The target is the protein NrdI.

Target sequence: MMILYETMTGNVKRFLAKTGLDHQPISSVDQVNEPYVLVTNTIGFGDAPDHVKDFLARNGQYLIAVAASGNRNWGRNFARAADVVANMYHVPVLYKFELGGTEKDVIEFRERVKALAERSDKVKVLY

Starting minibinder sequence: DLDRRFASLLRRFRASNDDDDPDSFDSQITTAAARRMFERLYRRGEVPKKLQKNSNGEVLFVF

The two are predicted to dock like this:
């Protein structure tokens, strides 16, 4: 499963490192030609960063789920970047975690990535 | 018109599978995957008549 990320203060990168899953920053990829998951930071009042939005405008067709880091001090805006992206691209929210995430977050994220890969291959066409 | 057609297919599918929790993560994955496939089919002019689930848990577009 291709995992792409954006981070401002390193929280998302530290989280993904703890998962042991292969990952790369969106800055390392111009065009994506395979299904991928995005993990983004949340900025302002619960928005995705502008360059994440620009990346998705070019590559949204292969996006299959989105996760976000946030801060619970934002209340209802906690990790809202995931909701913004999910609504715009019609994909599920994979997970929301605070800052660099807990051990429980790492375990749950890994389980959800596995479920995503298994379930996404179960939709077919019968001619 | 795409959104209305997919919503109709999805509603009938859910009515036939009402034991499934539509808000579960598995259901959200399946719905999103089905929507992406429907969009591809729709852009090609291929309009399926229904969604159904087989005994293996696979979700099928049927023409």
């Amino acid at each position: 499963m291709m995992i792409l990320y954006e981070t401002m203060t390193g929280n998302v990168k530290r989280f993904l490192a703890k998962t042991g899953l292969d990952h790369q920053p969106i800055s390392s990829v111009d065009q994506v030609n395979e299904p991928y998951v995005l993990v983004t930071n949340t900025i302002g009042f619960g928005d995705a960063p502008d360059h994440v939005k620009d990346f998705l405008a070019r590559n949204g067709q292969y996006l299959i789920a989105v996760a976000a880091s946030g801060n619970r001090n934002w209340g209802r805006n906690f990790a809202r970047a995931a909701d913004v992206v999910a609504n715009m691209y019609h994909v599920p929210v994979l997970y929301k975690f605070e800052l660099g995430g807990t051990e429980k977050d790492v375990i749950e994220f890994r389980e959800r990535v596995k479920a995503l890969a298994e379930r996404s291959d179960k939709v077919k066409v019968l001619y | 018109d795409l959104d209305r057609r997919f919503a109709s297919l999805l509603r009938r599918f859910r009515a036939s599978n009402d034991d499934d929790d539509p808000d579960s993560f598995d259901s959200q994955i399946t719905t999103a995957a089905a929507r992406r496939m429907f969009e591809r089919l729709y852009r090609r002019g291929e309009v399926p008549k229904k969604l159904q689930k087989n005994s293996n848990g696979e979700v099928l577009f049927v023409f």

Every structure and outcome here is a computational prediction, assessed at the binding interface, and none is a measurement.

## Round 1: positions 29 and 61

We begin with two substitutions in the binder, p.Ile29Thr and p.Phe61Thr. Versus the running best, for now the starting design, this variant is predicted to be a far weaker binder.

Ile29, on the binder's second helix, rests against the target's Ala115, Leu116 and Arg119. Phe61, on its second strand, touches target Val123 and makes backbone hydrogen bonds with Lys124 and Leu126. With threonines, the binder cannot be placed reliably. Lost hydrophobic bulk is a plausible cause, though we cannot separate the substitutions.

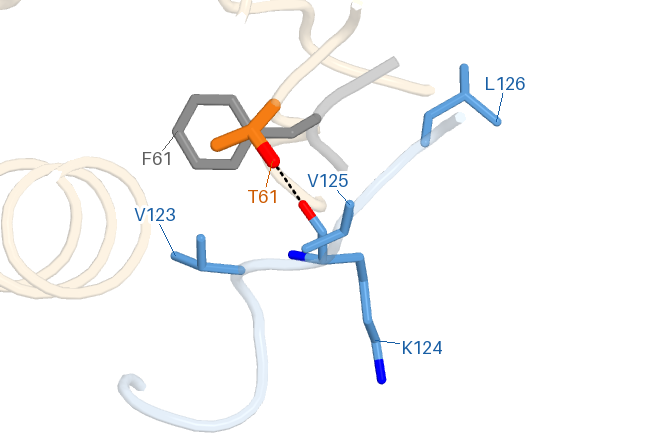
Here is p.Phe61Thr by target Val123 through Leu126, with the old side chain gray, the new one orange and target residues blue. These views use one predicted model apiece and draw its polar contacts as dashes; the text follows the consensus of the predictions, so the two can differ.

## Round 2: position 26

If p.Asp26Trp is made, the binder is expected to bind the target worse.

Binder Asp26 forms a salt bridge with target Arg119. Tryptophan removes the negative charge and adds a large ring, and no dependable complex emerges. Either the missing charge or the extra bulk could be responsible.

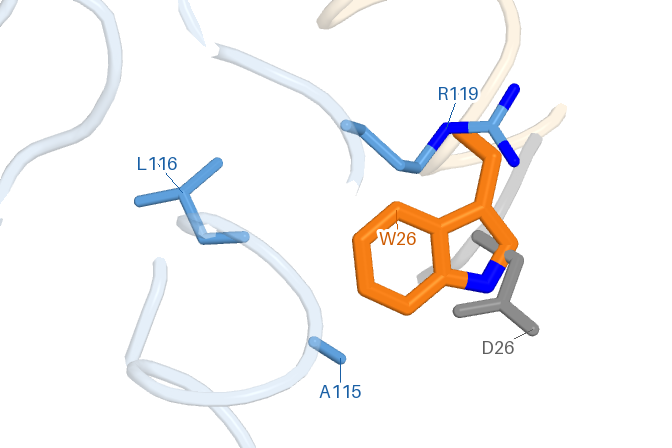
This is p.Asp26Trp beside target Ala115, Leu116 and Arg119.

## Round 3: position 25

So here's the deal with p.Phe25Tyr: it is predicted to bind the target better.

Binder Phe25 lies against target Leu94, Arg112 and Ala115. Tyrosine gives up Ala115, keeps the others and adds a hydrogen bond to the backbone of Arg112. That polar link, from a ring of similar size, may explain the gain. We carry Tyr25 forward.

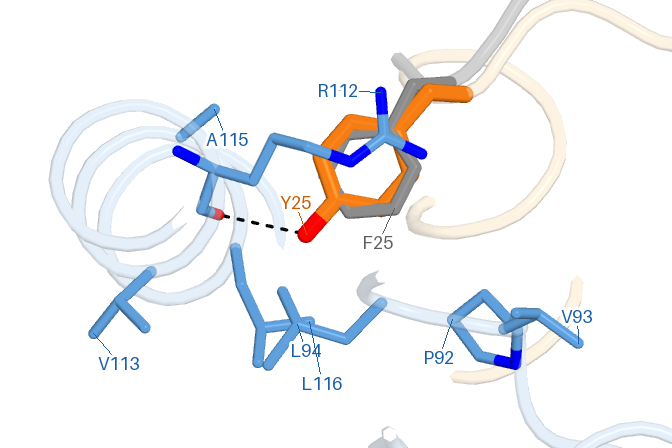
We see p.Phe25Tyr among target residues including Leu94, Arg112 and Ala115.

## Round 4: positions 25 and 59

The variant with p.Tyr25Trp and p.Val59Glu is likely to bind far less avidly than the running best, according to the prediction.

Binder Tyr25 sits against target Leu94 and Arg112, while binder Val59 pairs its backbone with target Lys122 and Lys124. The variant has no trustworthy placement. Tryptophan may be too large, or glutamate may support the strand less well than valine.

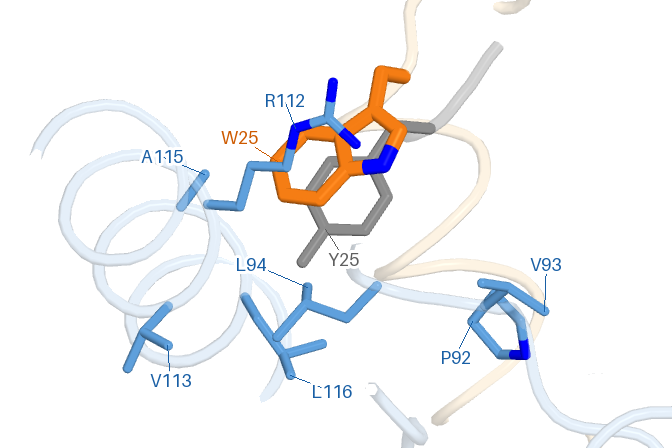
This view shows p.Tyr25Trp near target Leu94, Arg112 and Ala115.

## Round 5: position 2

Benchmarked against the running best, p.Leu2Phe ranks higher for predicted binding.

Here, on the binder's first helix, neither leucine nor phenylalanine touches the target consistently, so the contacts do not explain the gain. Phe2 joins Tyr25 in the running best.

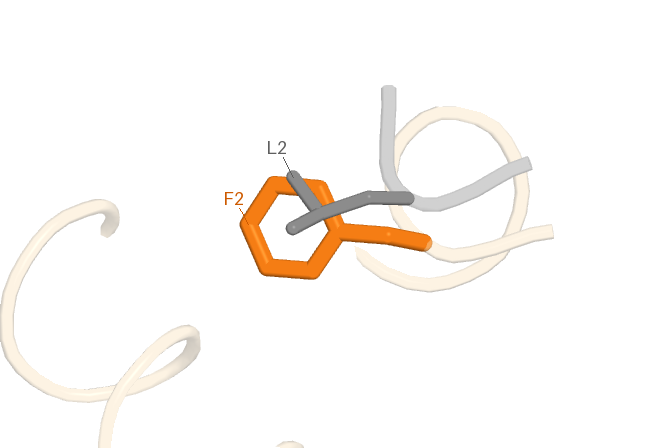
Here is p.Leu2Phe, with no target residue near enough to draw.

## Round 6: positions 32 and 60

The computed outcome of p.Ala32Val with p.Leu60Ala is a large loss of binding.

Binder Ala32 only grazes target His90, Val91 and Pro92, while binder Leu60 leans on target Lys124 and Leu126. Afterwards, the binder's position is uncertain. Extra bulk on the helix or reduced packing on the strand might be responsible, and this pair cannot tell us which.

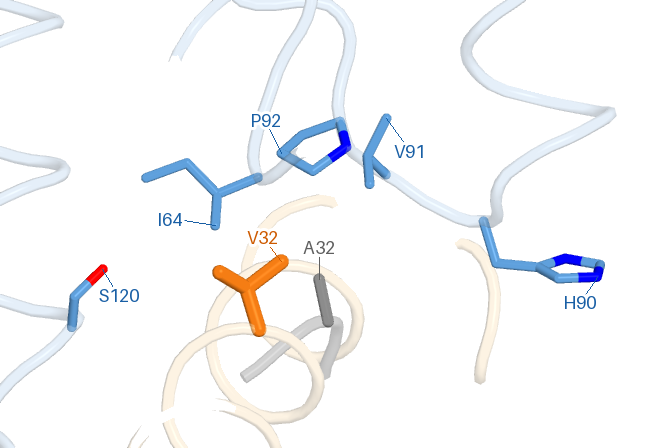
We see p.Ala32Val near target Ile64, His90, Val91 and Pro92.

## Round 7: position 56

Versus the running best, p.Asn56Met gives what is predicted to be the weaker binder.

This binder loop residue just brushes target Lys122, both before and after. The swap trades a polar amide for a hydrophobic chain, but the contacts offer no reason for the loss.

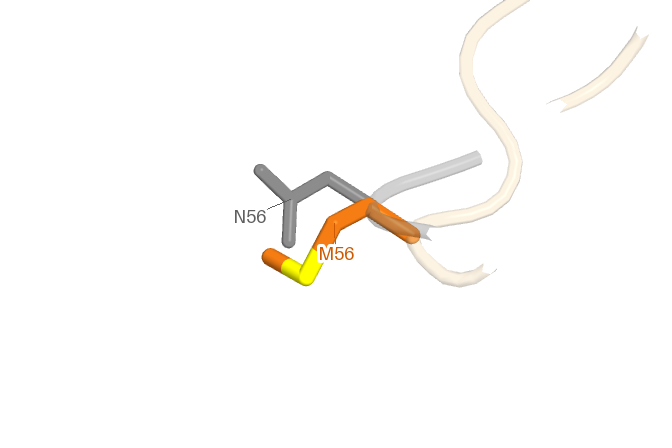
This is p.Asn56Met, with no target residue within drawing range.

## Round 8: positions 35 and 61

If p.Arg35Asn and p.Phe61Tyr are made, the binder is expected to bind far worse.

Binder Arg35 rests on target His90, and binder Phe61 pairs its backbone with target Lys124 and Leu126. The variant yields no convincing bound arrangement. Asparagine may lack arginine's reach, or tyrosine's hydroxyl may fit poorly beside the paired strands.

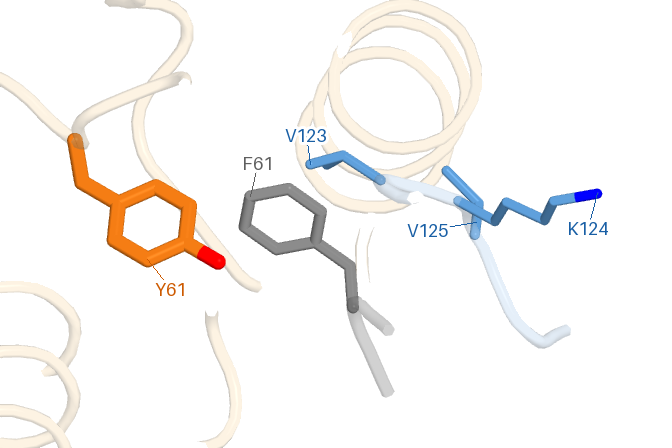
Here p.Phe61Tyr is overlaid on the earlier design's pose, beside target Val123, Lys124 and Val125.

## Round 9: positions 29 and 32

Here's the deal with p.Ile29Val plus p.Ala32Val: predicted binding is far worse.

Shortened to valine, binder residue 29 keeps target Leu116 and Arg119 but loses Ser120. Binder Val32 now presses on target Ile64, Val91 and Pro92. Nearby, binder Arg35 leaves target His90, and binder Arg36 trades packing on target Ile64 for hydrogen bonds to the backbones of Gln61 and Leu63. Perhaps the helix sits less comfortably despite its new contacts.

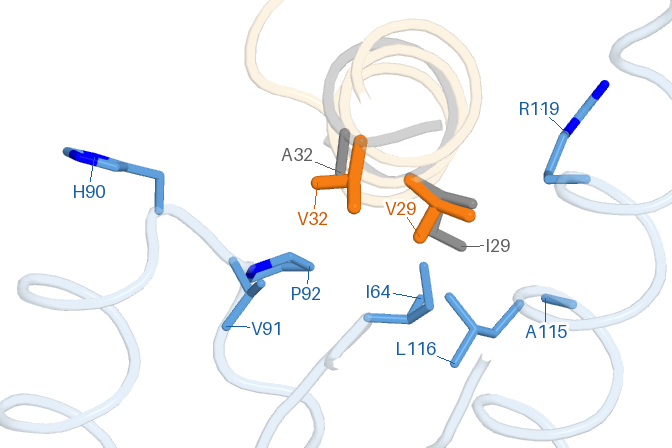
We see p.Ile29Val and p.Ala32Val with target residues including Ile64, Pro92, Leu116 and Arg119.

## Round 10: positions 3 and 60

The variant with p.Asp3Asn and p.Leu60Ala is expected to bind more avidly than the running best.

Binder Asp3 has no lasting contact, whereas neutral Asn3 meets target Tyr89. Binder Ala60 still touches target Lys124 and Leu126, suggesting that leucine's length is dispensable. Elsewhere, binder Gln28 gains packing on target Pro92 and a hydrogen bond to the Val93 backbone, although binder Glu58 loses a salt bridge with target Lys124. Neither substitution can take sole credit, and we keep both.

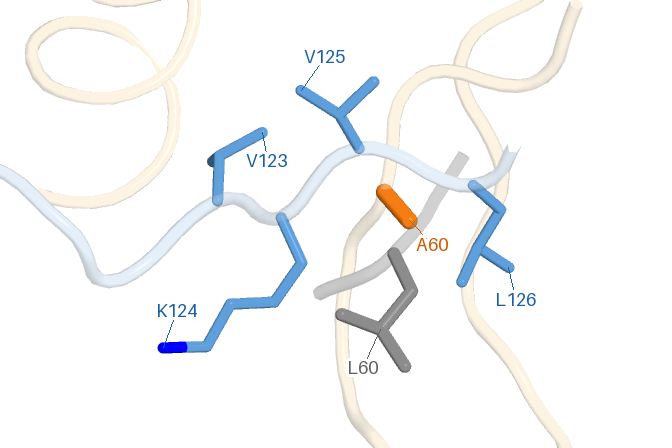
This is p.Leu60Ala alongside target Val123 through Leu126.

## Round 11: positions 28 and 60

Benchmarked against the running best, p.Gln28Trp with p.Ala60Tyr ranks lower for computed binding.

Binder Trp28 keeps target Pro92 and spreads onto Leu94, Arg112 and Leu116, but forfeits the hydrogen bond to Val93. Binder Tyr25 shifts from target Arg112 to Ala115, while binder Tyr60 keeps alanine's partners. The broader packing may not repay the lost hydrogen bond, though either substitution could contribute.

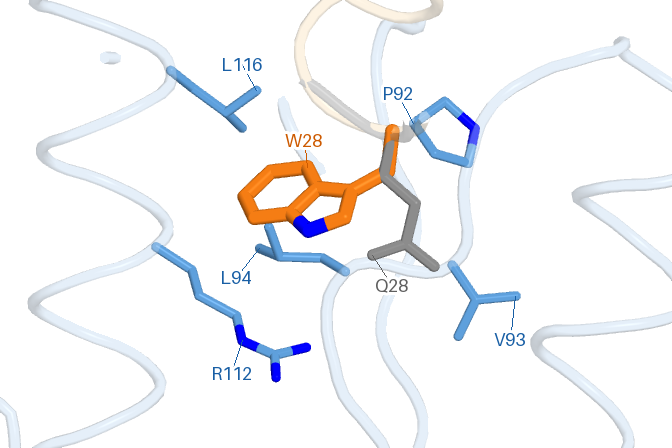
Here is p.Gln28Trp with target Pro92, Val93, Leu94, Arg112 and Leu116.

## Round 12: position 32

The predicted outcome of p.Ala32Val, now on its own, is a loss of binding.

Binder Ala32 currently touches target Ile64 and Pro92, and valine adds Leu116. Some neighbors gain contacts too, but binder Gln28 loses its bond to target Val93, and binder Tyr25 leaves target Arg112. The branched side chain may nudge the helix out of place. Every variant containing Val32 has fared worse, and this one isolates its cost.

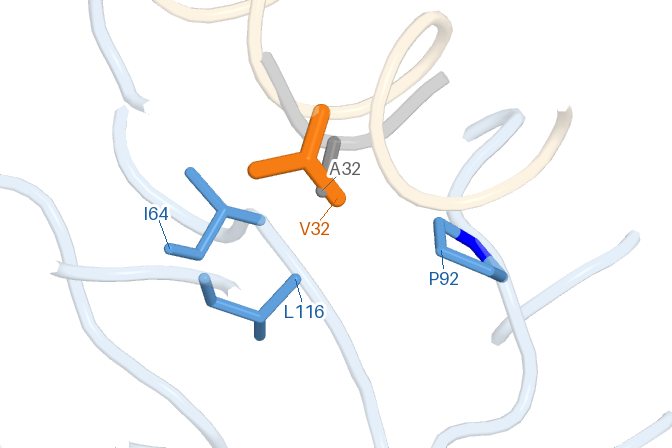
This view shows p.Ala32Val with target Ile64, Pro92 and Leu116.

## Round 13: position 43

Versus the running best, p.Arg43Glu is predicted to give a far weaker binder.

Arg43, on the binder's second helix, only skims target Tyr62, while glutamate hydrogen-bonds to it. That new bond does not explain the loss. Reversing the charge might upset the surrounding electrostatics, but that is conjecture.

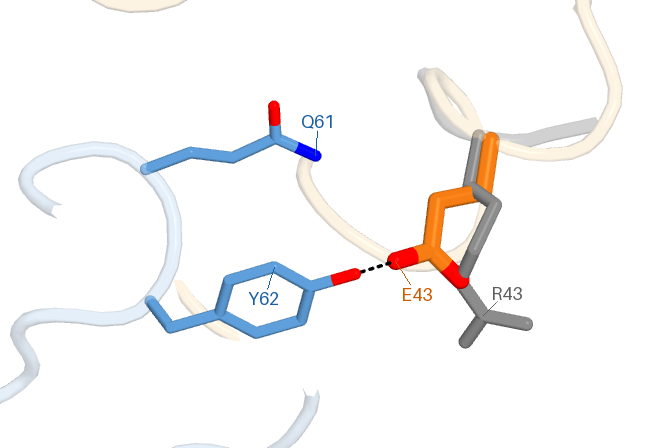
We see p.Arg43Glu beside target Gln61 and Tyr62.

## Round 14: positions 25 and 39

If p.Tyr25Phe and p.Glu39Ile are made, the binder is expected to bind better.

By now, binder Tyr25 touches target Arg112 without its earlier hydrogen bond. Phenylalanine keeps that contact and regains Ala115. Binder Ile39 gives up glutamate's hydrogen bond to target Tyr62 but still lies against it, and a hydrophobic chain may suit that ring. Binder Thr30 also gains a hydrogen bond to target Lys122. Both substitutions go forward, their separate contributions unknown.

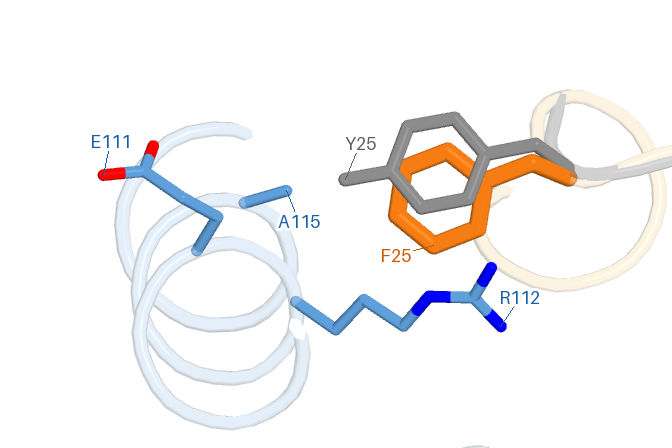
Here is p.Tyr25Phe near target Glu111, Arg112 and Ala115.

## Round 15: position 37

So here's the deal with p.Met37Val: predicted binding stays about the same.

Binder Met37 touches target Val125, whereas valine touches Val123. Binder Thr30 moves its hydrogen bond from target Lys122 to Arg119, binder Ala33 gains packing, and binder Asp26 loses a salt bridge with target Lys122. These exchanges may roughly cancel, and the running best keeps Met37.

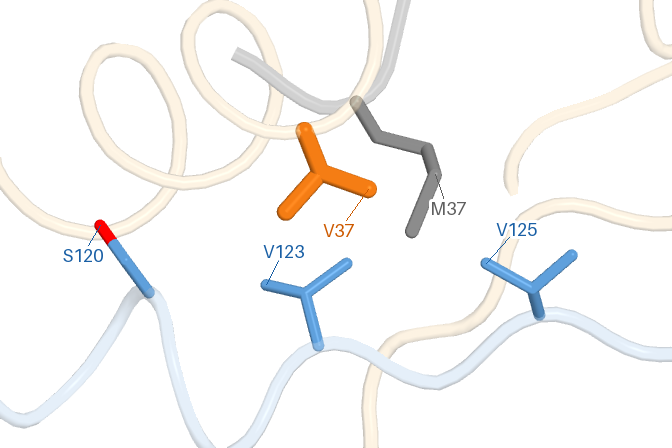
This is p.Met37Val with target Ser120, Val123 and Val125.

## Round 16: positions 6 and 46

The variant with p.Phe6Ser and p.Glu46Tyr is expected to bind far less avidly than the running best.

Binder Phe6 lies against target His90, and Glu46, in a binder loop, hydrogen-bonds to target Tyr127. With both replaced, no reliable complex is predicted. Losing the aromatic ring, the carboxylate or both could account for that.

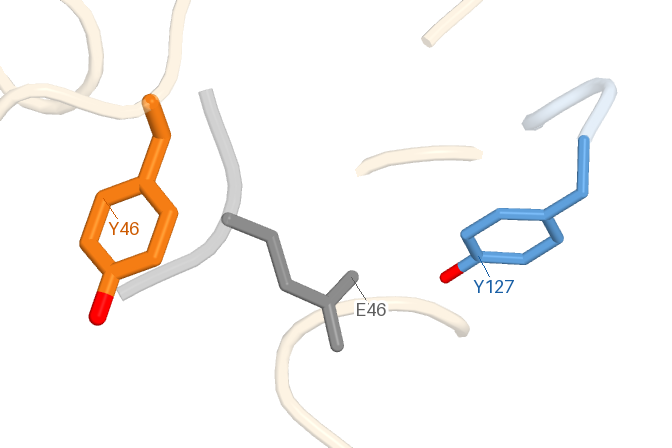
Here p.Glu46Tyr is overlaid on the earlier design's pose, next to target Tyr127.

## The overall best

The best design comes from round 14 and ranks far above the start for predicted binding. It carries p.Leu2Phe, p.Asp3Asn, p.Glu39Ile and p.Leu60Ala, with position 25 back at phenylalanine. Its interface is confidently predicted, and binder Phe2 now touches target Gln61.

Final sequence: DFNRRFASLLRRFRASNDDDDPDSFDSQITTAAARRMFIRLYRRGEVPKKLQKNSNGEVAFVF

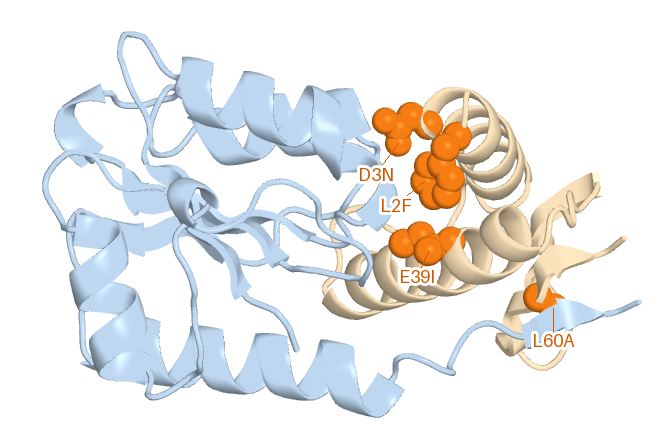
The whole final complex shows the target in pale blue and the binder in pale orange, with side chains that differ from the start as orange spheres.

## What NrdI wants from a binder

The predictions favor a closely fitted helix alongside a paired strand. On the binder's helix, they favor phenylalanine or tyrosine at 25 against target Arg112, aspartate at 26 for target Arg119 and Lys122, and isoleucine at 29 against target Leu116. Binder Gln28 supplies a hydrogen bond to the backbone of target Val93, and position 32 does best kept small. Further along, binder Arg35 reaches several target backbone groups, hydrophobic Ile39 and Arg43 meet target Tyr62, and position 37 accepts methionine or valine.

On the binder's strand, Val59, Phe61 and Phe63 pair with the backbone of target Lys124 and Leu126, laying hydrophobic side chains on target Val123, Val125 and Tyr127. Alanine is enough at 60. Binder Phe6 and Glu46 look worth keeping, although they are only tested together.

The predictions disfavor tryptophan at 26, valine at 32, glutamate at 43 and methionine at 56, each tested alone. Paired substitutions also caution against tryptophan at 25 or 28, shrinking Ile29 or Arg35, and making 59 or 61 more polar. Above all, they favor preserving the fit of helix and strand over adding bulk for extra contacts.